Engineer: Which surface does this small helical binder cover? The target is the DprA winged helix domain-containing protein from Symbiobacterium thermophilum.

Target sequence: MTADLNAVRLEAALYFQRNPFARETPESLALRLGRPETLVEPALGQLVELQVLERRGRLYRYCRPYVAPAWDEAPSTR

Starting binder: MKLSKEERKRRRRRRIAEFFHLVTNALGGEIKKKSIDEVTEENFRELIESISGDPEASKILKKALKEFLKSLQ

Analyst: Mainly one face of the target's N-terminal helix, where A7, L10, A13 and L14 offer a nonpolar strip bordered by charged residues. The binder's first and third helices meet that strip, and the first also reaches target V52 and V67. All structures and outcomes here come from computational prediction, with nothing measured in a lab.

Engineer: With the starting binder as the baseline, what does A57->L do?

Analyst: Predicted affinity is lower. In the third helix, binder A57 rests against target A7, and leucine reaches N6 as well. But the binder moves: its R14 gains target V67 and D72, while its V23 loses target L10. The extra bulk may keep the helices from seating closely.

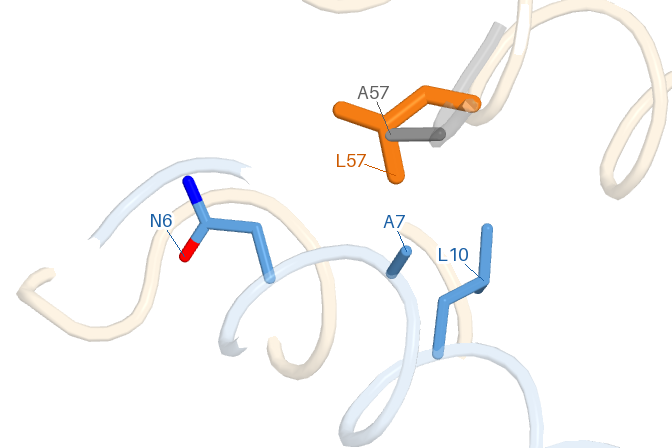
A57->L beside target N6, A7 and L10, with the old side chain gray, the new one orange and target residues blue. Dashes in these pictures mark polar contacts in a single prediction; only those that persist from model to model count as bonds in the text.

Engineer: How about I60->H/E67->P?

Analyst: That mutant is a far poorer predicted binder, with no reliable docking. Binder I60 normally lies against target A7, L10 and E11, and binder E67 forms a salt bridge with target R18. Histidine brings polarity to a largely nonpolar contact, while proline removes the charge and can disrupt the third helix. Either could be responsible.

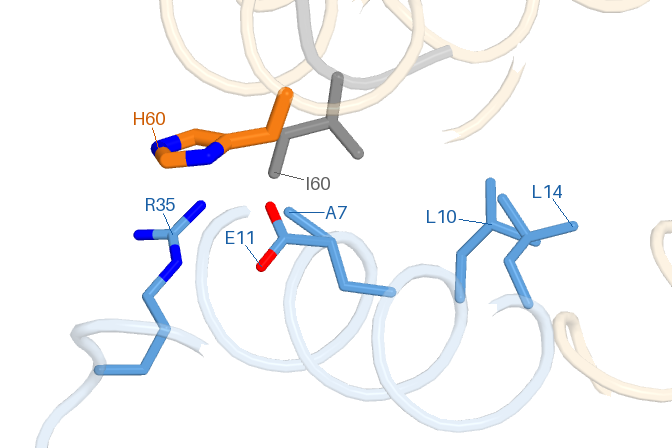
I60->H with target A7, L10, E11, L14 and R35.

Engineer: And R11->E?

Analyst: It is predicted to be deleterious. Neither side chain holds a lasting contact with the target from this first-helix position, and binder L22 even gains target Y62. The contacts don't explain the drop.

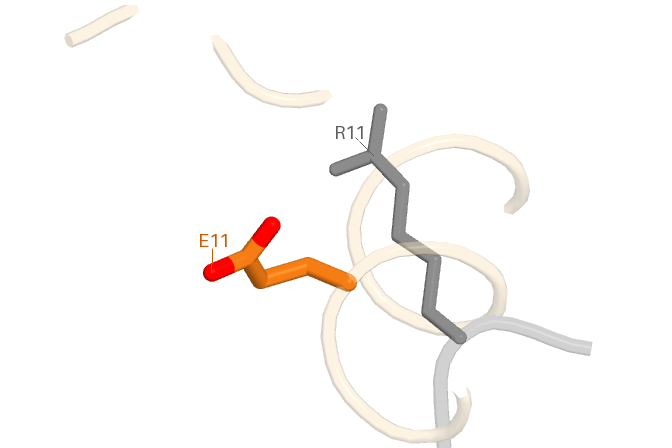
R11->E, with no target residue near enough to draw.

Engineer: What happens with I31->L?

Analyst: Predicted affinity falls. Binder I31, in the loop after the first helix, grazes target L50, and leucine loses that touch, although binder E56 lies more closely against target R35. Side-chain shape may matter, but so faint a contact is a thin explanation.

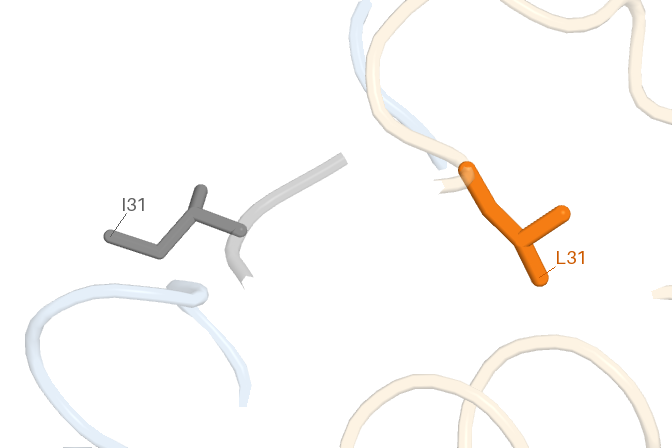
I31->L, with the old binder overlaid on the new pose and no target residue within drawing range.

Engineer: What about R14->K/I31->W?

Analyst: The pair is predicted to be neutral. Binder position 14 keeps its positive charge and trades a light touch on target V67 for one on D72. Tryptophan loses the touch on target L50 just as leucine does, so that loss alone probably doesn't account for the leucine result.

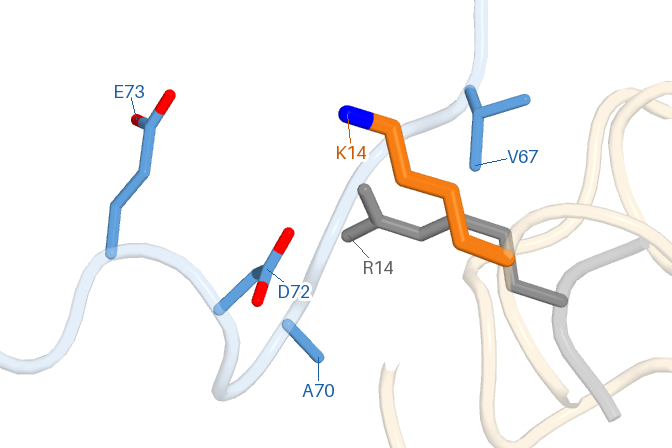
R14->K near target V67, A70, D72 and E73.

Engineer: How does L22->F fare?

Analyst: Predicted affinity is about the same. Binder L22, in the first helix, nestles among target A13, Q17 and V52. Phenylalanine keeps those neighbors and adds L14 and Y62. The site seems to have room for a larger hydrophobe, but more contact brings no evident gain, so leucine stays.

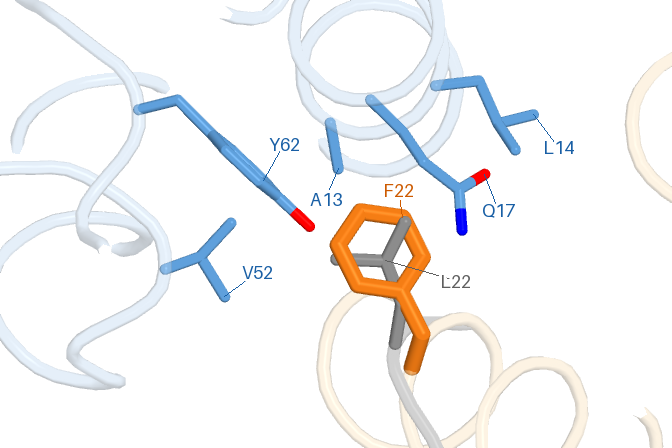
L22->F among target A13, L14, Q17, V52 and Y62.

Engineer: And R10->K/A64->V?

Analyst: This is predicted to be strongly deleterious, and the complex cannot be modelled with confidence. Binder R10 has no regular partner on the target, whereas binder A64 sits against target L14. Branched valine could crowd that spot and suits a helix less well, though its effect can't be separated from the lysine's.

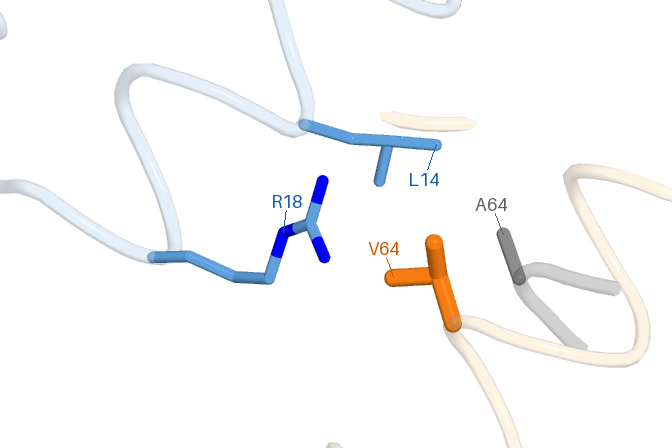
A64->V beside target L14 and R18.

Engineer: What comes of I31->H/S35->F?

Analyst: A poorer predicted binder. Both positions lie in the binder's loop. Histidine gives up the brush with target L50, while phenylalanine reaches target A70, which serine does not. That added contact isn't enough to make the pair favorable, and it is unclear which mutation does the harm.

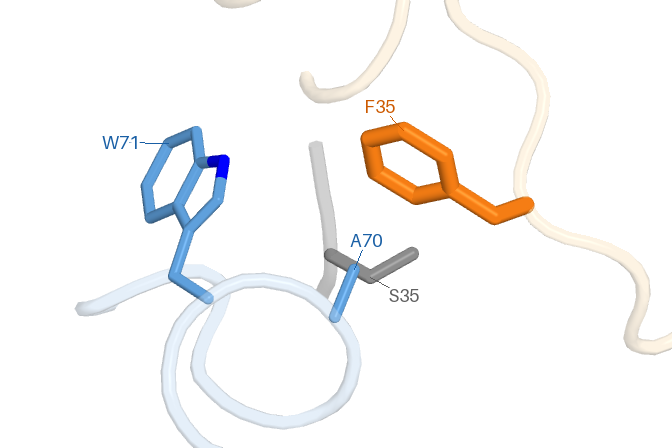
S35->F near target A70 and W71, with the old binder overlaid on the new pose.

Engineer: What does T24->S/N25->D do?

Analyst: Predicted affinity is higher, and this mutant becomes the baseline. In the first helix, binder position 24 stays clear of the target with either residue. Binder N25 only skims target L50, but the negatively charged D25 forms a salt bridge with target R64. The binder resettles, loosening the contact between its E18 and target V67. The charge pair is the likely benefit, though the serine may contribute.

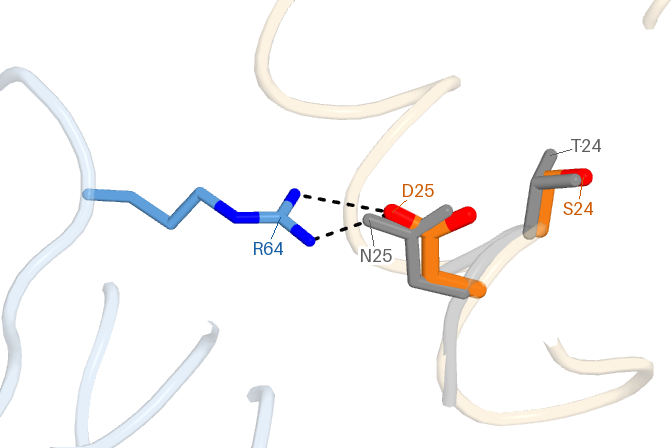
T24->S/N25->D with target R64, the old binder superimposed on the new pose.

Engineer: What does R11->E do on this baseline?

Analyst: Here it is predicted to be neutral. Binder R11 now donates a hydrogen bond to the backbone of target A68, while glutamate merely brushes V67. That bond appears dispensable, and the contacts don't reveal why the same mutation fares differently on the two baselines. R11 stays.

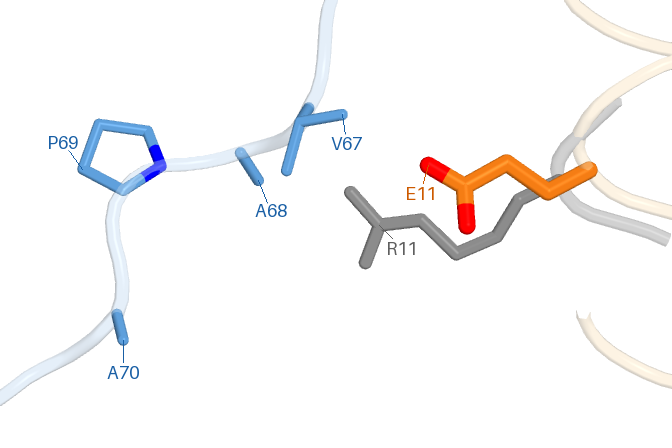
R11->E near target V67, A68, P69 and A70.

Engineer: And K2->I?

Analyst: Predicted affinity is essentially unchanged. At the beginning of the binder's first helix, neither residue engages the target consistently, so the new hydrophobe has no evident partner. The baseline keeps lysine.

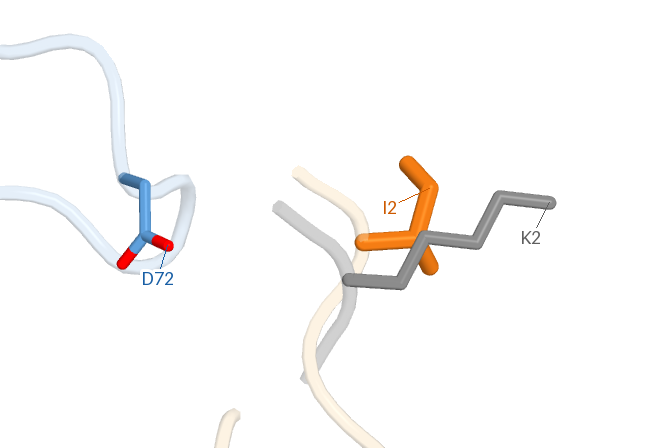
K2->I with target D72.

Engineer: How about E56->Q?

Analyst: It is about as good a predicted binder as the baseline, which stays. Binder E56, early in the third helix, touches target A7 and pairs with target R35. Uncharged glutamine keeps the A7 contact but loses the salt bridge, suggesting that this charge pair adds little.

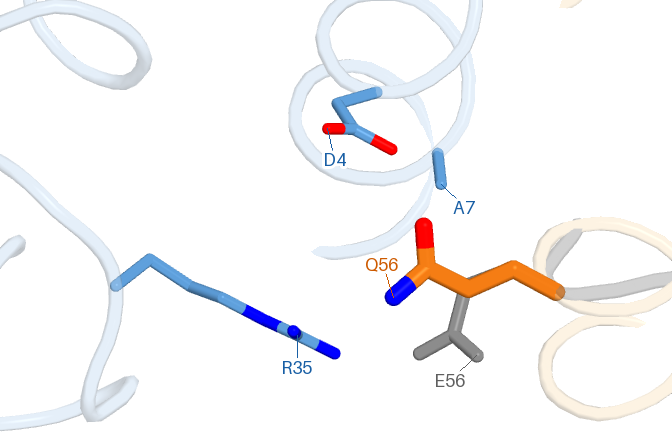
E56->Q near target D4, A7 and R35.

Engineer: What about F19->L?

Analyst: The mutation is predicted to be deleterious. The ring of binder F19, in the first helix, lies against target L14, whereas leucine only grazes L14 and Q17. Both are hydrophobic, so the ring's reach and broad face probably make the difference.

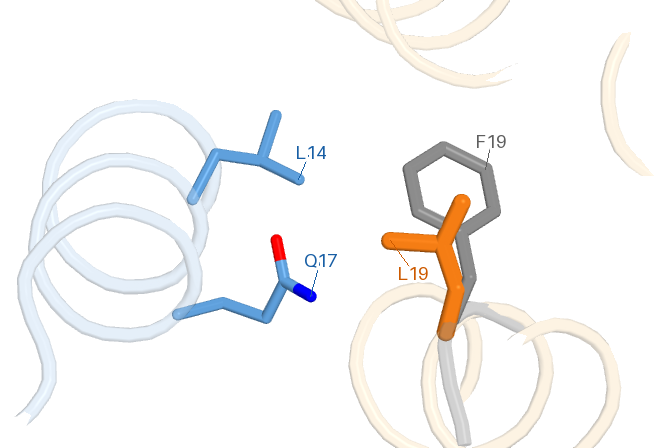
F19->L beside target L14 and Q17.

Engineer: And L27->S/A64->L?

Analyst: Predicted affinity is much lower, and no dependable binding arrangement emerges. Binder L27 covers target L10, and binder A64 meets target L14. Serine strips away nonpolar surface at one site while leucine adds bulk at the other. This echoes the mutant with valine at 64, but neither isolates that position.

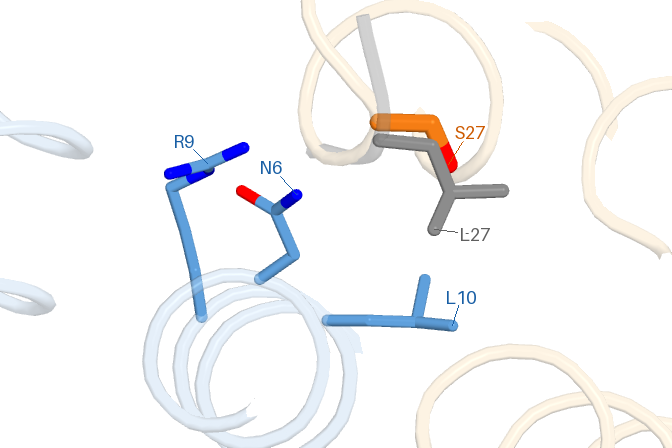
L27->S near target N6, R9 and L10.

Engineer: How does K2->R/E18->F fare?

Analyst: It is a much poorer predicted binder. Binder position 2 remains away from the target. Binder E18, in the first helix, lightly touches target Q17, P65, Y66 and V67, while phenylalanine settles against the aromatic Y62, Y66 and W71. The binder repositions, and its D25 loses target R64. The ring may draw it out of a more favorable placement, though arginine's part is unknown.

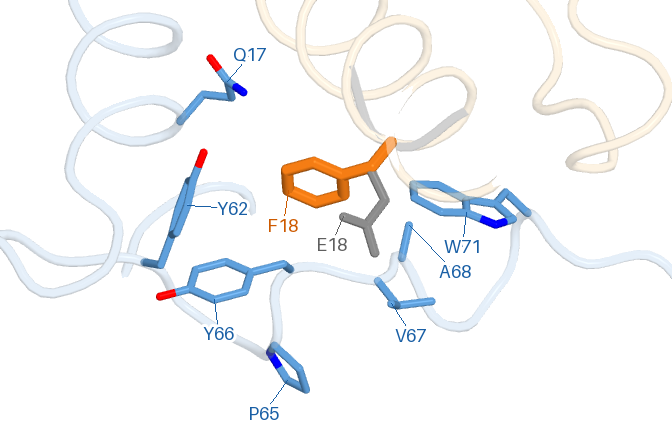
E18->F near target Q17, Y62, Y66, V67 and W71, with the old binder overlaid on the new pose.

Engineer: What happens with R14->F/E18->L?

Analyst: Predicted affinity drops sharply, leaving the binder's placement uncertain. In the baseline, binder R14 leans on target V67, and binder E18 skirts the same loop. Both become hydrophobic here. Along with the previous mutant, this hints that the first helix is better left polar in this stretch, without singling out either position.

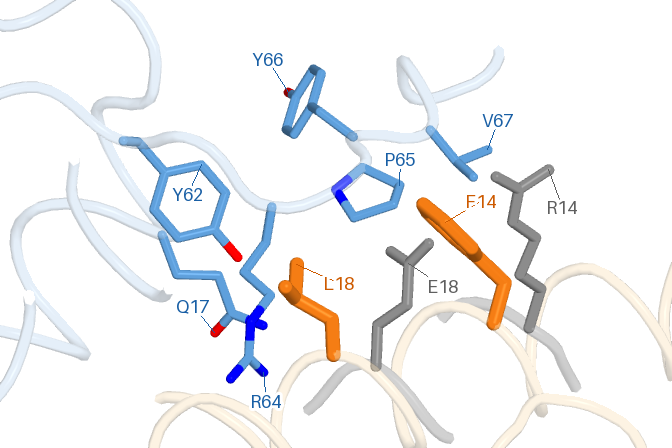
R14->F/E18->L near target Q17, Y62 and R64 through V67, with the mutant overlaid on the baseline's pose.

Engineer: And L27->Y?

Analyst: It is predicted to be beneficial and joins the baseline. At the end of the binder's first helix, tyrosine keeps leucine's contact with target L10, extends to N6 and adds a hydrogen bond to R9 involving the backbone. Elsewhere, binder I31 closes onto target L50 and binder E56 onto target A3. A ring with a polar tip plausibly suits this border between nonpolar and polar surface, and the gain comes despite binder D54 nearing the like-charged target D4.

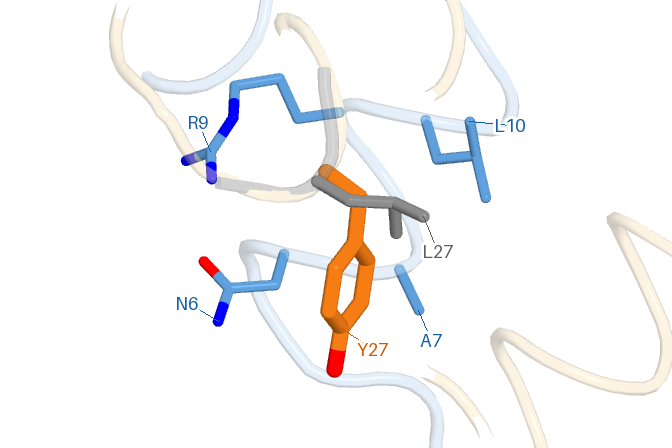
L27->Y beside target N6, A7, R9 and L10.

Engineer: What does L22->S do?

Analyst: Predicted affinity is far lower. Serine abandons leucine's place among target A13, Q17 and V52 and only skims R9 and L50. As the binder moves, its R15, D25 and Y27 lose their contacts with target V67, R64 and L10, respectively. Since phenylalanine is tolerated, this position appears to need a sizable hydrophobe to anchor the helix.

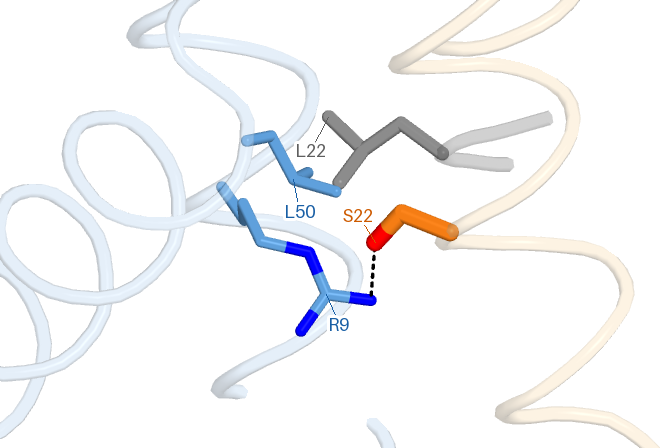
L22->S with target R9 and L50, the old binder superimposed on the new pose.

Engineer: Which design comes out best overall?

Analyst: The one carrying T24->S/N25->D/L27->Y. It is a far better predicted binder than the start, with a confidently modelled interface.

Its sequence is: MKLSKEERKRRRRRRIAEFFHLVSDAYGGEIKKKSIDEVTEENFRELIESISGDPEASKILKKALKEFLKSLQ

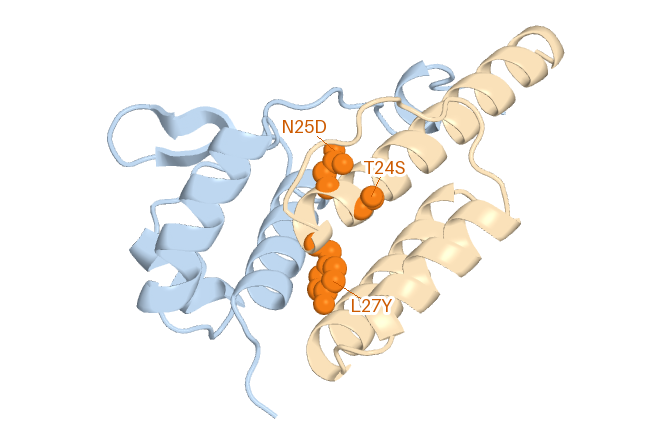
The final complex, with the target pale blue, the binder pale orange and side chains that differ from the start as orange spheres.

Engineer: So what does this target want from a binder?

Analyst: The predictions favor close, nonpolar coverage of its N-terminal helix. The clearest needs are binder leucine or phenylalanine at 22, against target A13, Q17 and V52; phenylalanine over leucine at 19, against target L14; and tyrosine over leucine at 27, spanning target N6, R9 and L10. Binder V23, A26 and I60 complete the cover over target L10. Small alanine is favored at binder 57, facing target A7, and possibly at 64, facing target L14.

Around that core, they favor binder D25 opposite target R64, a gain seen together with S24. Binder E67 pairs with target R18, though its separate worth is unknown, while the salt bridge from binder E56 seems optional.

They disfavor a small polar residue at binder 22 and extra bulk at 57. From paired mutations, they also caution against histidine at 60, proline at 67, larger residues at 64 and hydrophobes at 18. Added contacts are a poor guide when the binder gives up existing ones to make them.